# Fitting an antibody to L-dopachrome isomerase

Consider a glutamine in a loop just past a helix of our target, L-dopachrome isomerase from Alphaproteobacteria. The heavy chain (HC) of our antibody Fv gathers around it, while the light chain (LC) meets the neighbouring helices.

Target: MPFLLIKTNIPLDKTMRETVLNQASTVIARTTGKPEKFIMVNVCSGEDLLFGAKSAPAVYMEMKSVGLSQGLVPVLSKALTEMIESRLQVPGNRIYIEFSSVPGHMWGYNGTTF

Starting design: VH: EVKLQESGPGLVAPSQSLSITCTVSGFSLTSNSVNWVRQPPGKGLEWLGMIRIYGSAKYNSALKSRLSISKDNSKSQVFLKMNSLQTDDTARYYCARQHFGDRAWIMDYWGQGTSVTVSS VL: DIELTQSPASLAVSLGQRATISCRASKSLLFFGFNDFFWYQQKPGQPPKLLIYLVSNRASGVPDRFWGSGSGTDFTLNIHPVEEEDAATYYCQHTRRSSATFGAGTKLEIK

Folding the sequences together gives this model.
Amino acid sequence: MPFLLIKTNIPLDKTMRETVLNQASTVIARTTGKPEKFIMVNVCSGEDLLFGAKSAPAVYMEMKSVGLSQGLVPVLSKALTEMIESRLQVPGNRIYIEFSSVPGHMWGYNGTTF
Amino acid sequence: EVKLQESGPGLVAPSQSLSITCTVSGFSLTSNSVNWVRQPPGKGLEWLGMIRIYGSAKYNSALKSRLSISKDNSKSQVFLKMNSLQTDDTARYYCARQHFGDRAWIMDYWGQGTSVTVSS
Amino acid sequence: DIELTQSPASLAVSLGQRATISCRASKSLLFFGFNDFFWYQQKPGQPPKLLIYLVSNRASGVPDRFWGSGSGTDFTLNIHPVEEEDAATYYCQHTRRSSATFGAGTKLEIK
């Protein structure tokens, strides 16, 4: 039940967007052990984004998940950062990620909750 | 047609600086990065560095103190500068396009290279 | 930094036989199921030419007698059947965080 939002000021073409979506989904599935069929990834490119008073390339991510273990957060942070650095050529010091663990009763799916 | 052409001084004295220009055509420097690679005579390939589509550079850590890579998007040119040349900097210097292809950045087109000899 | 060690440094292979070239990384290149790992061919007097990207994918125009395999630390380039035009030096390469590293090269000769 993970959701990853990716926001960037970089304009991405279709091939780059598809690559980022698919690789992020794989990273989350393998790190969390959650079935990929429950993983959702969204990429928003070409956003107005300022970081450190500069419009240079930057990425902001949010990952929300039911039952996200604190021990996984550093692993996810490193993996998602490296994936973005490799695929978008954005330096790691211009990448932020916020992580949130959500109780199952606050997560809706297929007309019910977990 | 994608093309890259290196232009350099040919012969350089020790302790001097090297400047090489890579002129590109058939693609934009705003959507493709460019790498610099050198090859000493009879030896293998050594990556020197690259310039990202947004203008920041990355360098081979062993050479970083002597290297500068920059570009002019409007002139379709990428520049390599290397300071404090020694005889072991003698090599053929290549520029190569790095394009985002099938899931990865690939070095798919290379210039013919320019020969640089460092000698008294 | 991750070093790439190619073996052998050179080999001679009869026309029509199989050539196998190895590349070993000093640390695993595997990143959640993908490896940014590449093979290049360089003939004398020419710039390098991309052969294989992402371990096993042939670049445009590369015949199917070239194939790559491996994962993590151990990678191979296979050529079968070997033809006269395959006499060249072959380089492995990885990329990571915009940096690149090449192996030292393997020279293939046709005997």

That glutamine is Q89. Antibody residues carry HC or LC and are numbered sequentially along each chain; unprefixed residues are the target's. Every structure and outcome here is computed, with nothing measured in a laboratory. Each variant is built on, and compared with, the incumbent, our best design so far.

## 1. HC A104V + LC D36E + LC S98N

HC A104 in CDR-H3 grazes R87, LC D36 in CDR-L1 forms a salt bridge with it, and LC S98 in CDR-L3 brushes Q89. Does the antibody bind better with these changes?

Prediction: Yes, better, and this becomes the incumbent. HC V104 rests against R87, LC E36 keeps the bridge, and LC N98 meets Q89 while hydrogen-bonding to the E85 backbone. Slightly larger side chains may close gaps, though we cannot divide the credit.

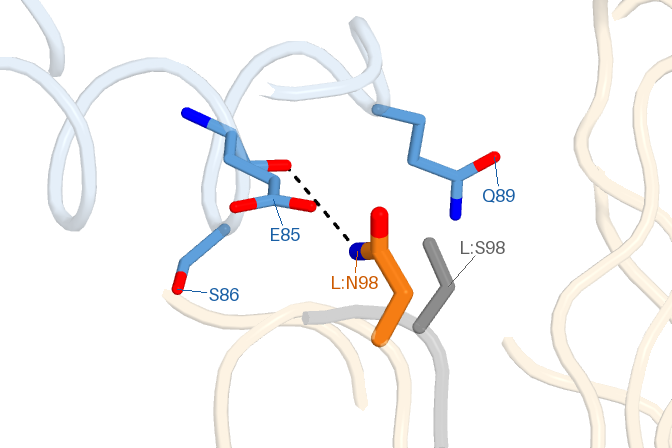
LC S98N, with the old side chain gray, the new one orange, and target E85, S86 and Q89 blue. Dashes in these pictures mark polar contacts in a single prediction; the text goes by what most predictions agree on, which may be fewer bonds.

## 2. HC K58H + HC W105L

HC K58 in CDR-H2 just reaches E85. HC W105 in CDR-H3 lies against Q89 and hydrogen-bonds to the backbone of S86 and R87. Do these changes make the association less stable?

Prediction: Yes, far less stable. The antibody can no longer be placed reliably. Leucine lacks tryptophan's broad ring and hydrogen-bond donor, a plausible cause, though HC K58H may contribute.

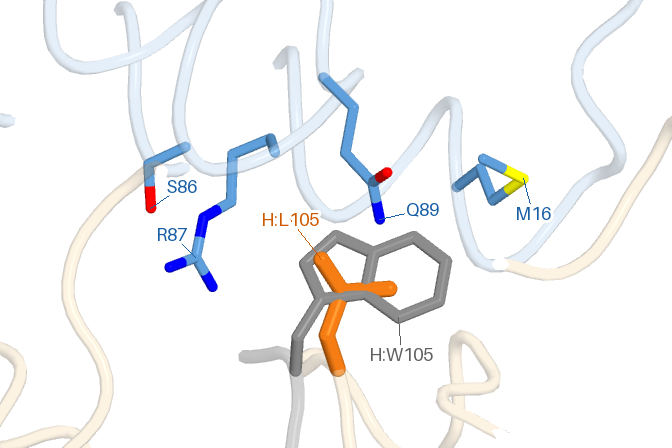
HC W105L beside target S86, R87 and Q89.

## 3. HC S56W + LC F31R

HC S56 in CDR-H2 skims P91, and LC F31 in CDR-L1 sits against A79, E82 and M83. Is binding up, down or flat?

Prediction: Up, so both changes carry forward. HC W56 spreads over A56, P57, P91 and R94, while LC R31 forms a salt bridge with E82. Either could help: prolines offer good surfaces for aromatic rings, and arginine complements glutamate.

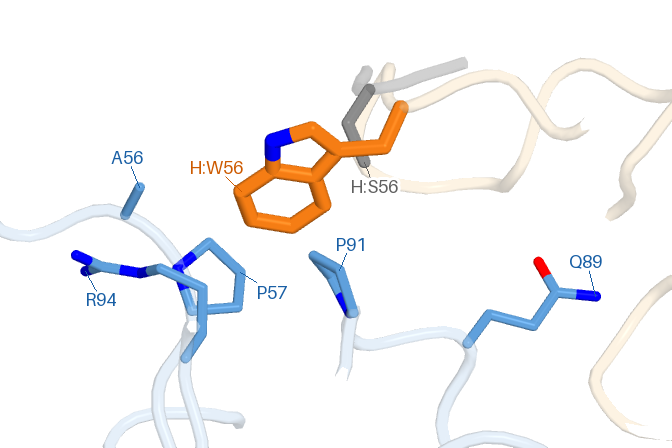
HC S56W among target A56, P57, P91 and R94.

## 4. HC F100L + LC G33D + LC R96K

HC F100 in CDR-H3 contacts M16 and T19, and LC G33 in CDR-L1 grazes T26 and R30. LC R96 in CDR-L3 pairs with E82, close to the like-charged K78. Does this variant bind better?

Prediction: No, far worse. HC L100 keeps M16 but loses T19, LC D33 meets T26, and LC K96 loses the salt bridge. Thinner contact with the helices may be responsible.

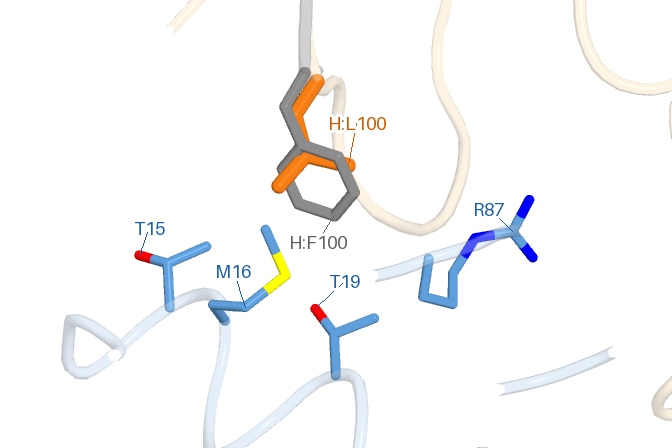
HC F100L near target T15, M16 and T19.

## 5. HC W56S + LC R31Q + LC N98T

HC W56 covers the proline patch, LC R31 pairs with E82, and LC N98 bonds to the backbone of E85 and S86. Does replacing them destabilize the association?

Prediction: Yes, greatly. HC S56 and LC T98 scarcely reach the target, and LC Q31 offers E82 a hydrogen bond without a countercharge. These losses probably add up.

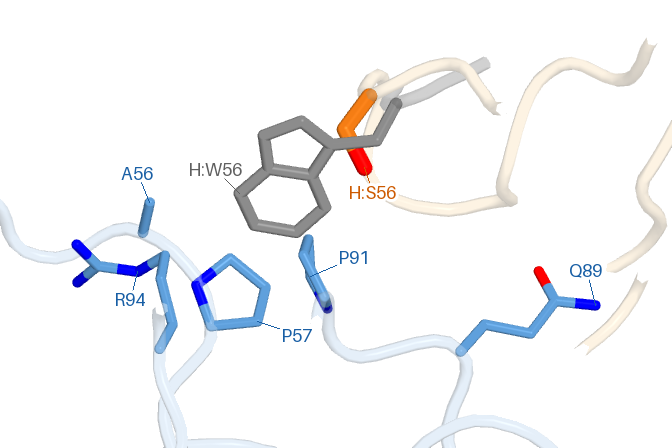
HC W56S with target P57, P91 and R94.

## 6. HC Y54L + LC R97I

HC Y54 in CDR-H2 rests on I10, P57 and V90. LC R97 in CDR-L3 touches E82, bridges to E85 and bonds through its backbone to S86. Binding: up, down or flat?

Prediction: Down. HC L54 keeps the same neighbours, while LC I97 touches E82 and E85 without those polar bonds. An uncharged side chain probably suits this acidic patch poorly, though the lost aromatic ring may also matter.

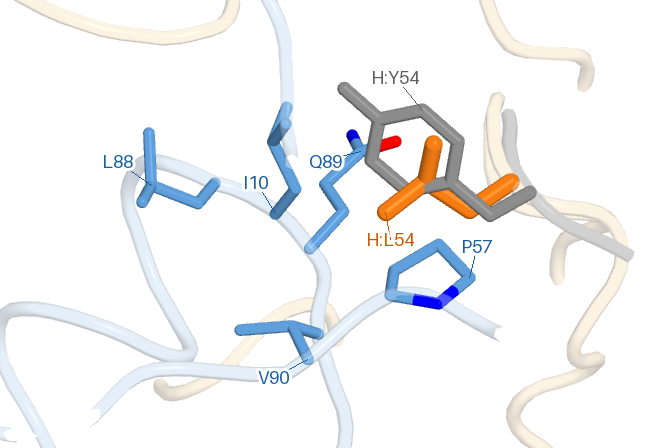
HC Y54L beside target I10, P57 and V90.

## 7. HC S33T + HC I53N + HC W56V

HC S33 in CDR-H1 and the backbone of HC I53 in CDR-H2 hydrogen-bond to Q89, while HC W56 covers the prolines. Do the changes improve binding?

Prediction: No, it is far worse. No dependable arrangement emerges, so we can only suspect a disturbed fit around Q89 or valine's short reach.

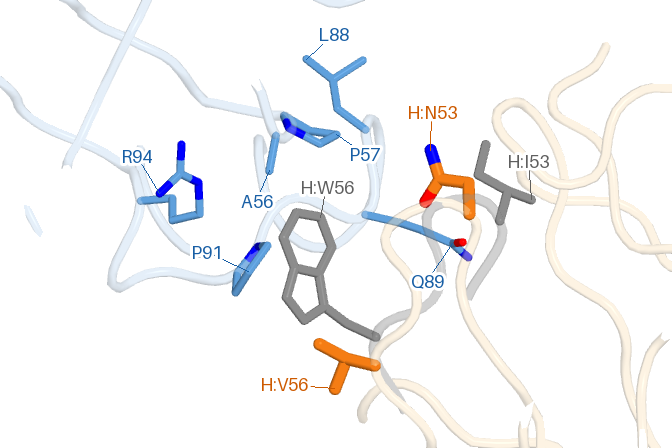
HC W56V + HC I53N near target P57, Q89 and P91.

## 8. HC R52T + HC Y54F

HC R52 in CDR-H2 bridges to E85 and leans on Q89; HC Y54 contacts I10, P57 and V90. Does the association become less stable?

Prediction: No, it is about the same, and the incumbent stays. HC T52 retains Q89, and HC F54 meets I10, P57 and Q89. This salt bridge and the tyrosine hydroxyl both look dispensable.

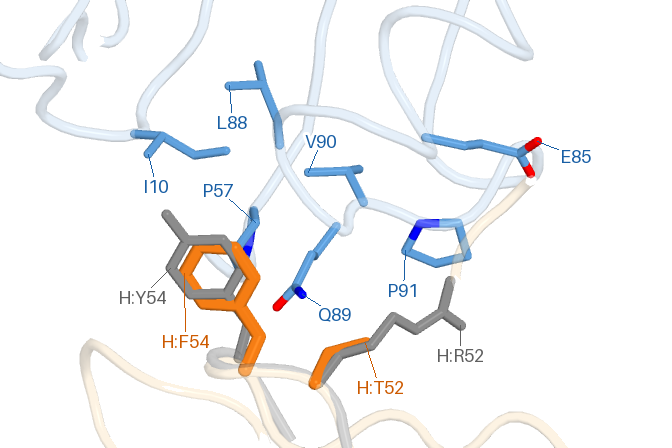
HC R52T + HC Y54F with target I10, P57, E85 and Q89.

## 9. HC V104D + LC R31N

In the incumbent, HC V104 only brushes R87, and LC R31 pairs with E82. Does binding go up, go down or stay flat?

Prediction: Sharply down, with no trustworthy placement to inspect. Aspartate near R87 might look attractive, but partly burying a charge can be costly, and asparagine cannot form a salt bridge with E82. Either could explain the fall.

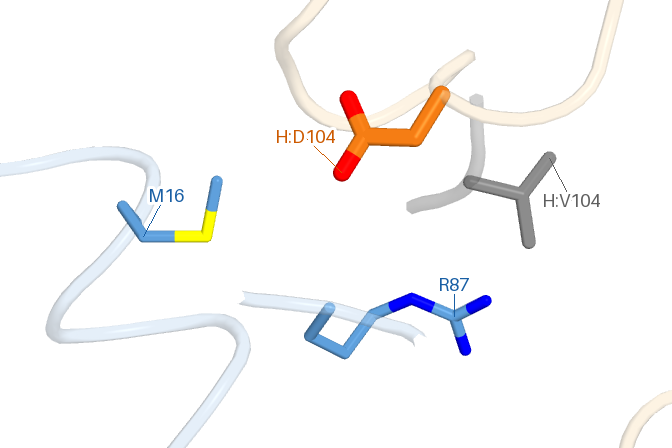
HC V104D laid onto the earlier design's pose, beside target M16 and R87.

## 10. HC Y54L + LC R31S + LC G33L

HC Y54 lies on I10, P57 and V90, LC R31 bridges to E82, and LC G33 skims T26 and R30. Does this combination bind better?

Prediction: No, worse. LC L33 gains contact with Q23, T26 and V27, but LC S31 hardly reaches E82 and HC L54 loses V90. The added packing apparently cannot make up for the missing charge and ring.

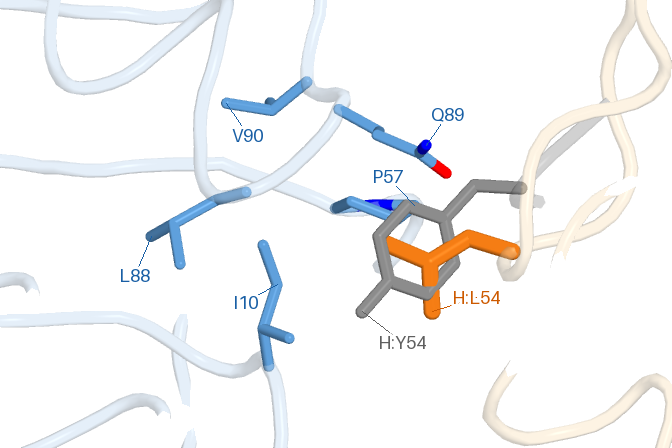
HC Y54L near target I10, P57 and V90.

## 11. HC R52L + HC I53E

Both original residues press against Q89; HC R52 also pairs with E85, and the HC I53 backbone bonds to Q89. Do the changes destabilize the complex?

Prediction: Yes, severely. HC L52 still touches Q89 and HC E53 hydrogen-bonds to it, but HC Y54 loses I10 and V90, and CDR-H2 no longer bridges to E85. Since losing those bridges was tolerated in variant 8, the new glutamate is the likelier culprit.

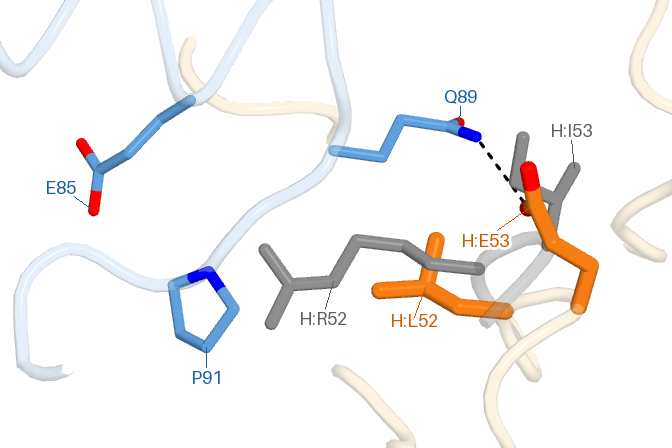
HC R52L + HC I53E beside target E85, Q89 and P91.

## 12. HC F100D + LC G33R

HC F100 sits against M16 and T19, while LC G33 lightly touches T26 and R30. Up, down or flat for binding?

Prediction: Far down, and the binding geometry becomes uncertain. Aspartate is probably a poor partner for nonpolar M16, and the new arginine may repel R30.

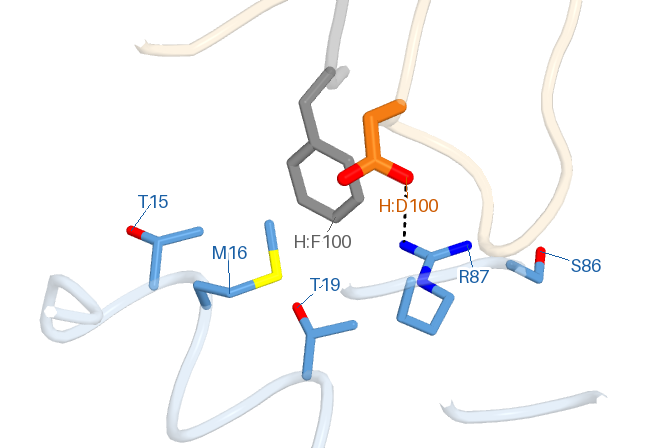
HC F100D with target T15, M16 and T19.

## 13. HC R52L + LC F34L

HC R52 engages E85 and Q89, and LC F34 in CDR-L1 rests on Q23. Does the antibody bind better with leucines here?

Prediction: Yes, better, giving a new incumbent. HC L52 keeps Q89, while LC L34 merely grazes Q23 and R87. Elsewhere, R87 gains contact with LC F32 and a hydrogen bond from the HC R103 backbone. Neighbours may settle more comfortably, since the leucines' own contacts do not explain the gain. Our suspicion of HC I53E in variant 11 grows.

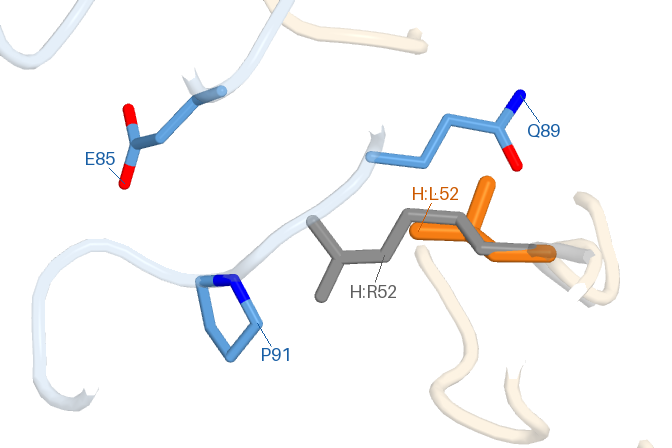
HC R52L near target E85, Q89 and P91.

## 14. HC D102I + LC F32L + LC R96E

HC D102 in CDR-H3 bonds through its backbone to T19. LC F32 in CDR-L1 nestles among Q23, V27, E82, M83, S86 and R87, and LC R96 pairs with E82. Is the association less stable after these changes?

Prediction: Yes, less stable. HC I102 makes no lasting contact, LC L32 keeps only M83, and LC E96 faces the like-charged E82. Lost packing and repulsion may both contribute.

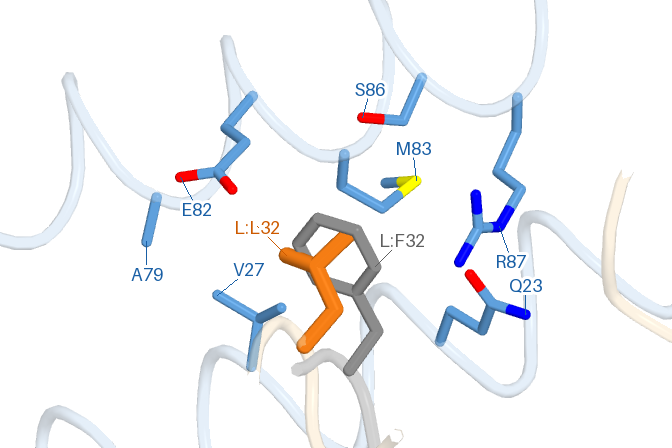
LC F32L among target Q23, V27, M83 and R87.

## 15. HC Y54F + LC R96K

HC Y54 contacts I10 and P57, and LC R96 bridges to E82. Is binding up, down or flat?

Prediction: Flat, so the incumbent stays. HC F54 keeps both neighbours, again suggesting that the ring suffices. LC K96 loses consistent contact at little apparent cost, shifting suspicion in variant 4 toward HC F100L or LC G33D.

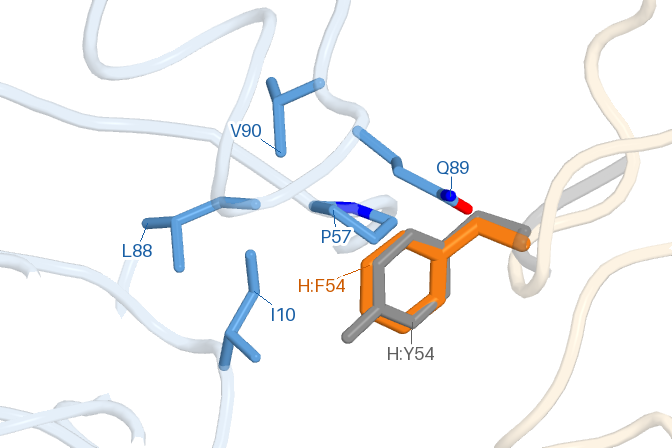
HC Y54F beside target I10 and P57.

## What does this target want?

The best design is variant 13, predicted to bind far better than the start, with a confidently modelled interface. It carries HC R52L + HC S56W + HC A104V + LC F31R + LC F34L + LC D36E + LC S98N.

Final design: VH: EVKLQESGPGLVAPSQSLSITCTVSGFSLTSNSVNWVRQPPGKGLEWLGMILIYGWAKYNSALKSRLSISKDNSKSQVFLKMNSLQTDDTARYYCARQHFGDRVWIMDYWGQGTSVTVSS VL: DIELTQSPASLAVSLGQRATISCRASKSLLRFGLNEFFWYQQKPGQPPKLLIYLVSNRASGVPDRFWGSGSGTDFTLNIHPVEEEDAATYYCQHTRRNSATFGAGTKLEIK

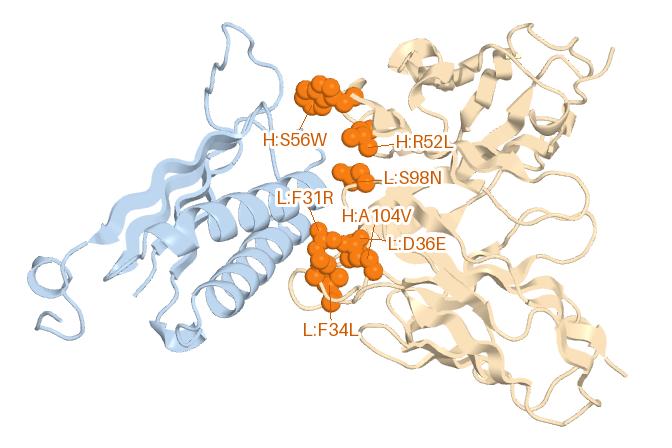
The final complex, target pale blue and antibody pale orange, with side chains that differ from the start as orange spheres.

Because changes came in groups, individual preferences remain inferences. The predictions favor aromatic rings on the less polar patches: HC W56 over P57 and P91, tyrosine or phenylalanine at HC 54 beside I10, HC F100 against M16, and LC F32 between the helices. Around Q89, they favor hydrogen bonds from HC S33 and packing from HC L52 and HC I53, with HC W105 and LC N98 bonding to nearby target backbone.

Along the charged helix, they favor complementary partners: LC R31 for E82, LC R97 for E85, and LC E36 for R87, with nonpolar HC V104 nearby. The salt bridges from HC 52 and LC 96 appear optional, as does the ring at LC 34. The predictions argue against shrinking the other aromatic side chains, removing the charge at LC 31 or LC 97, and placing acids at HC 53, HC 100 or HC 104.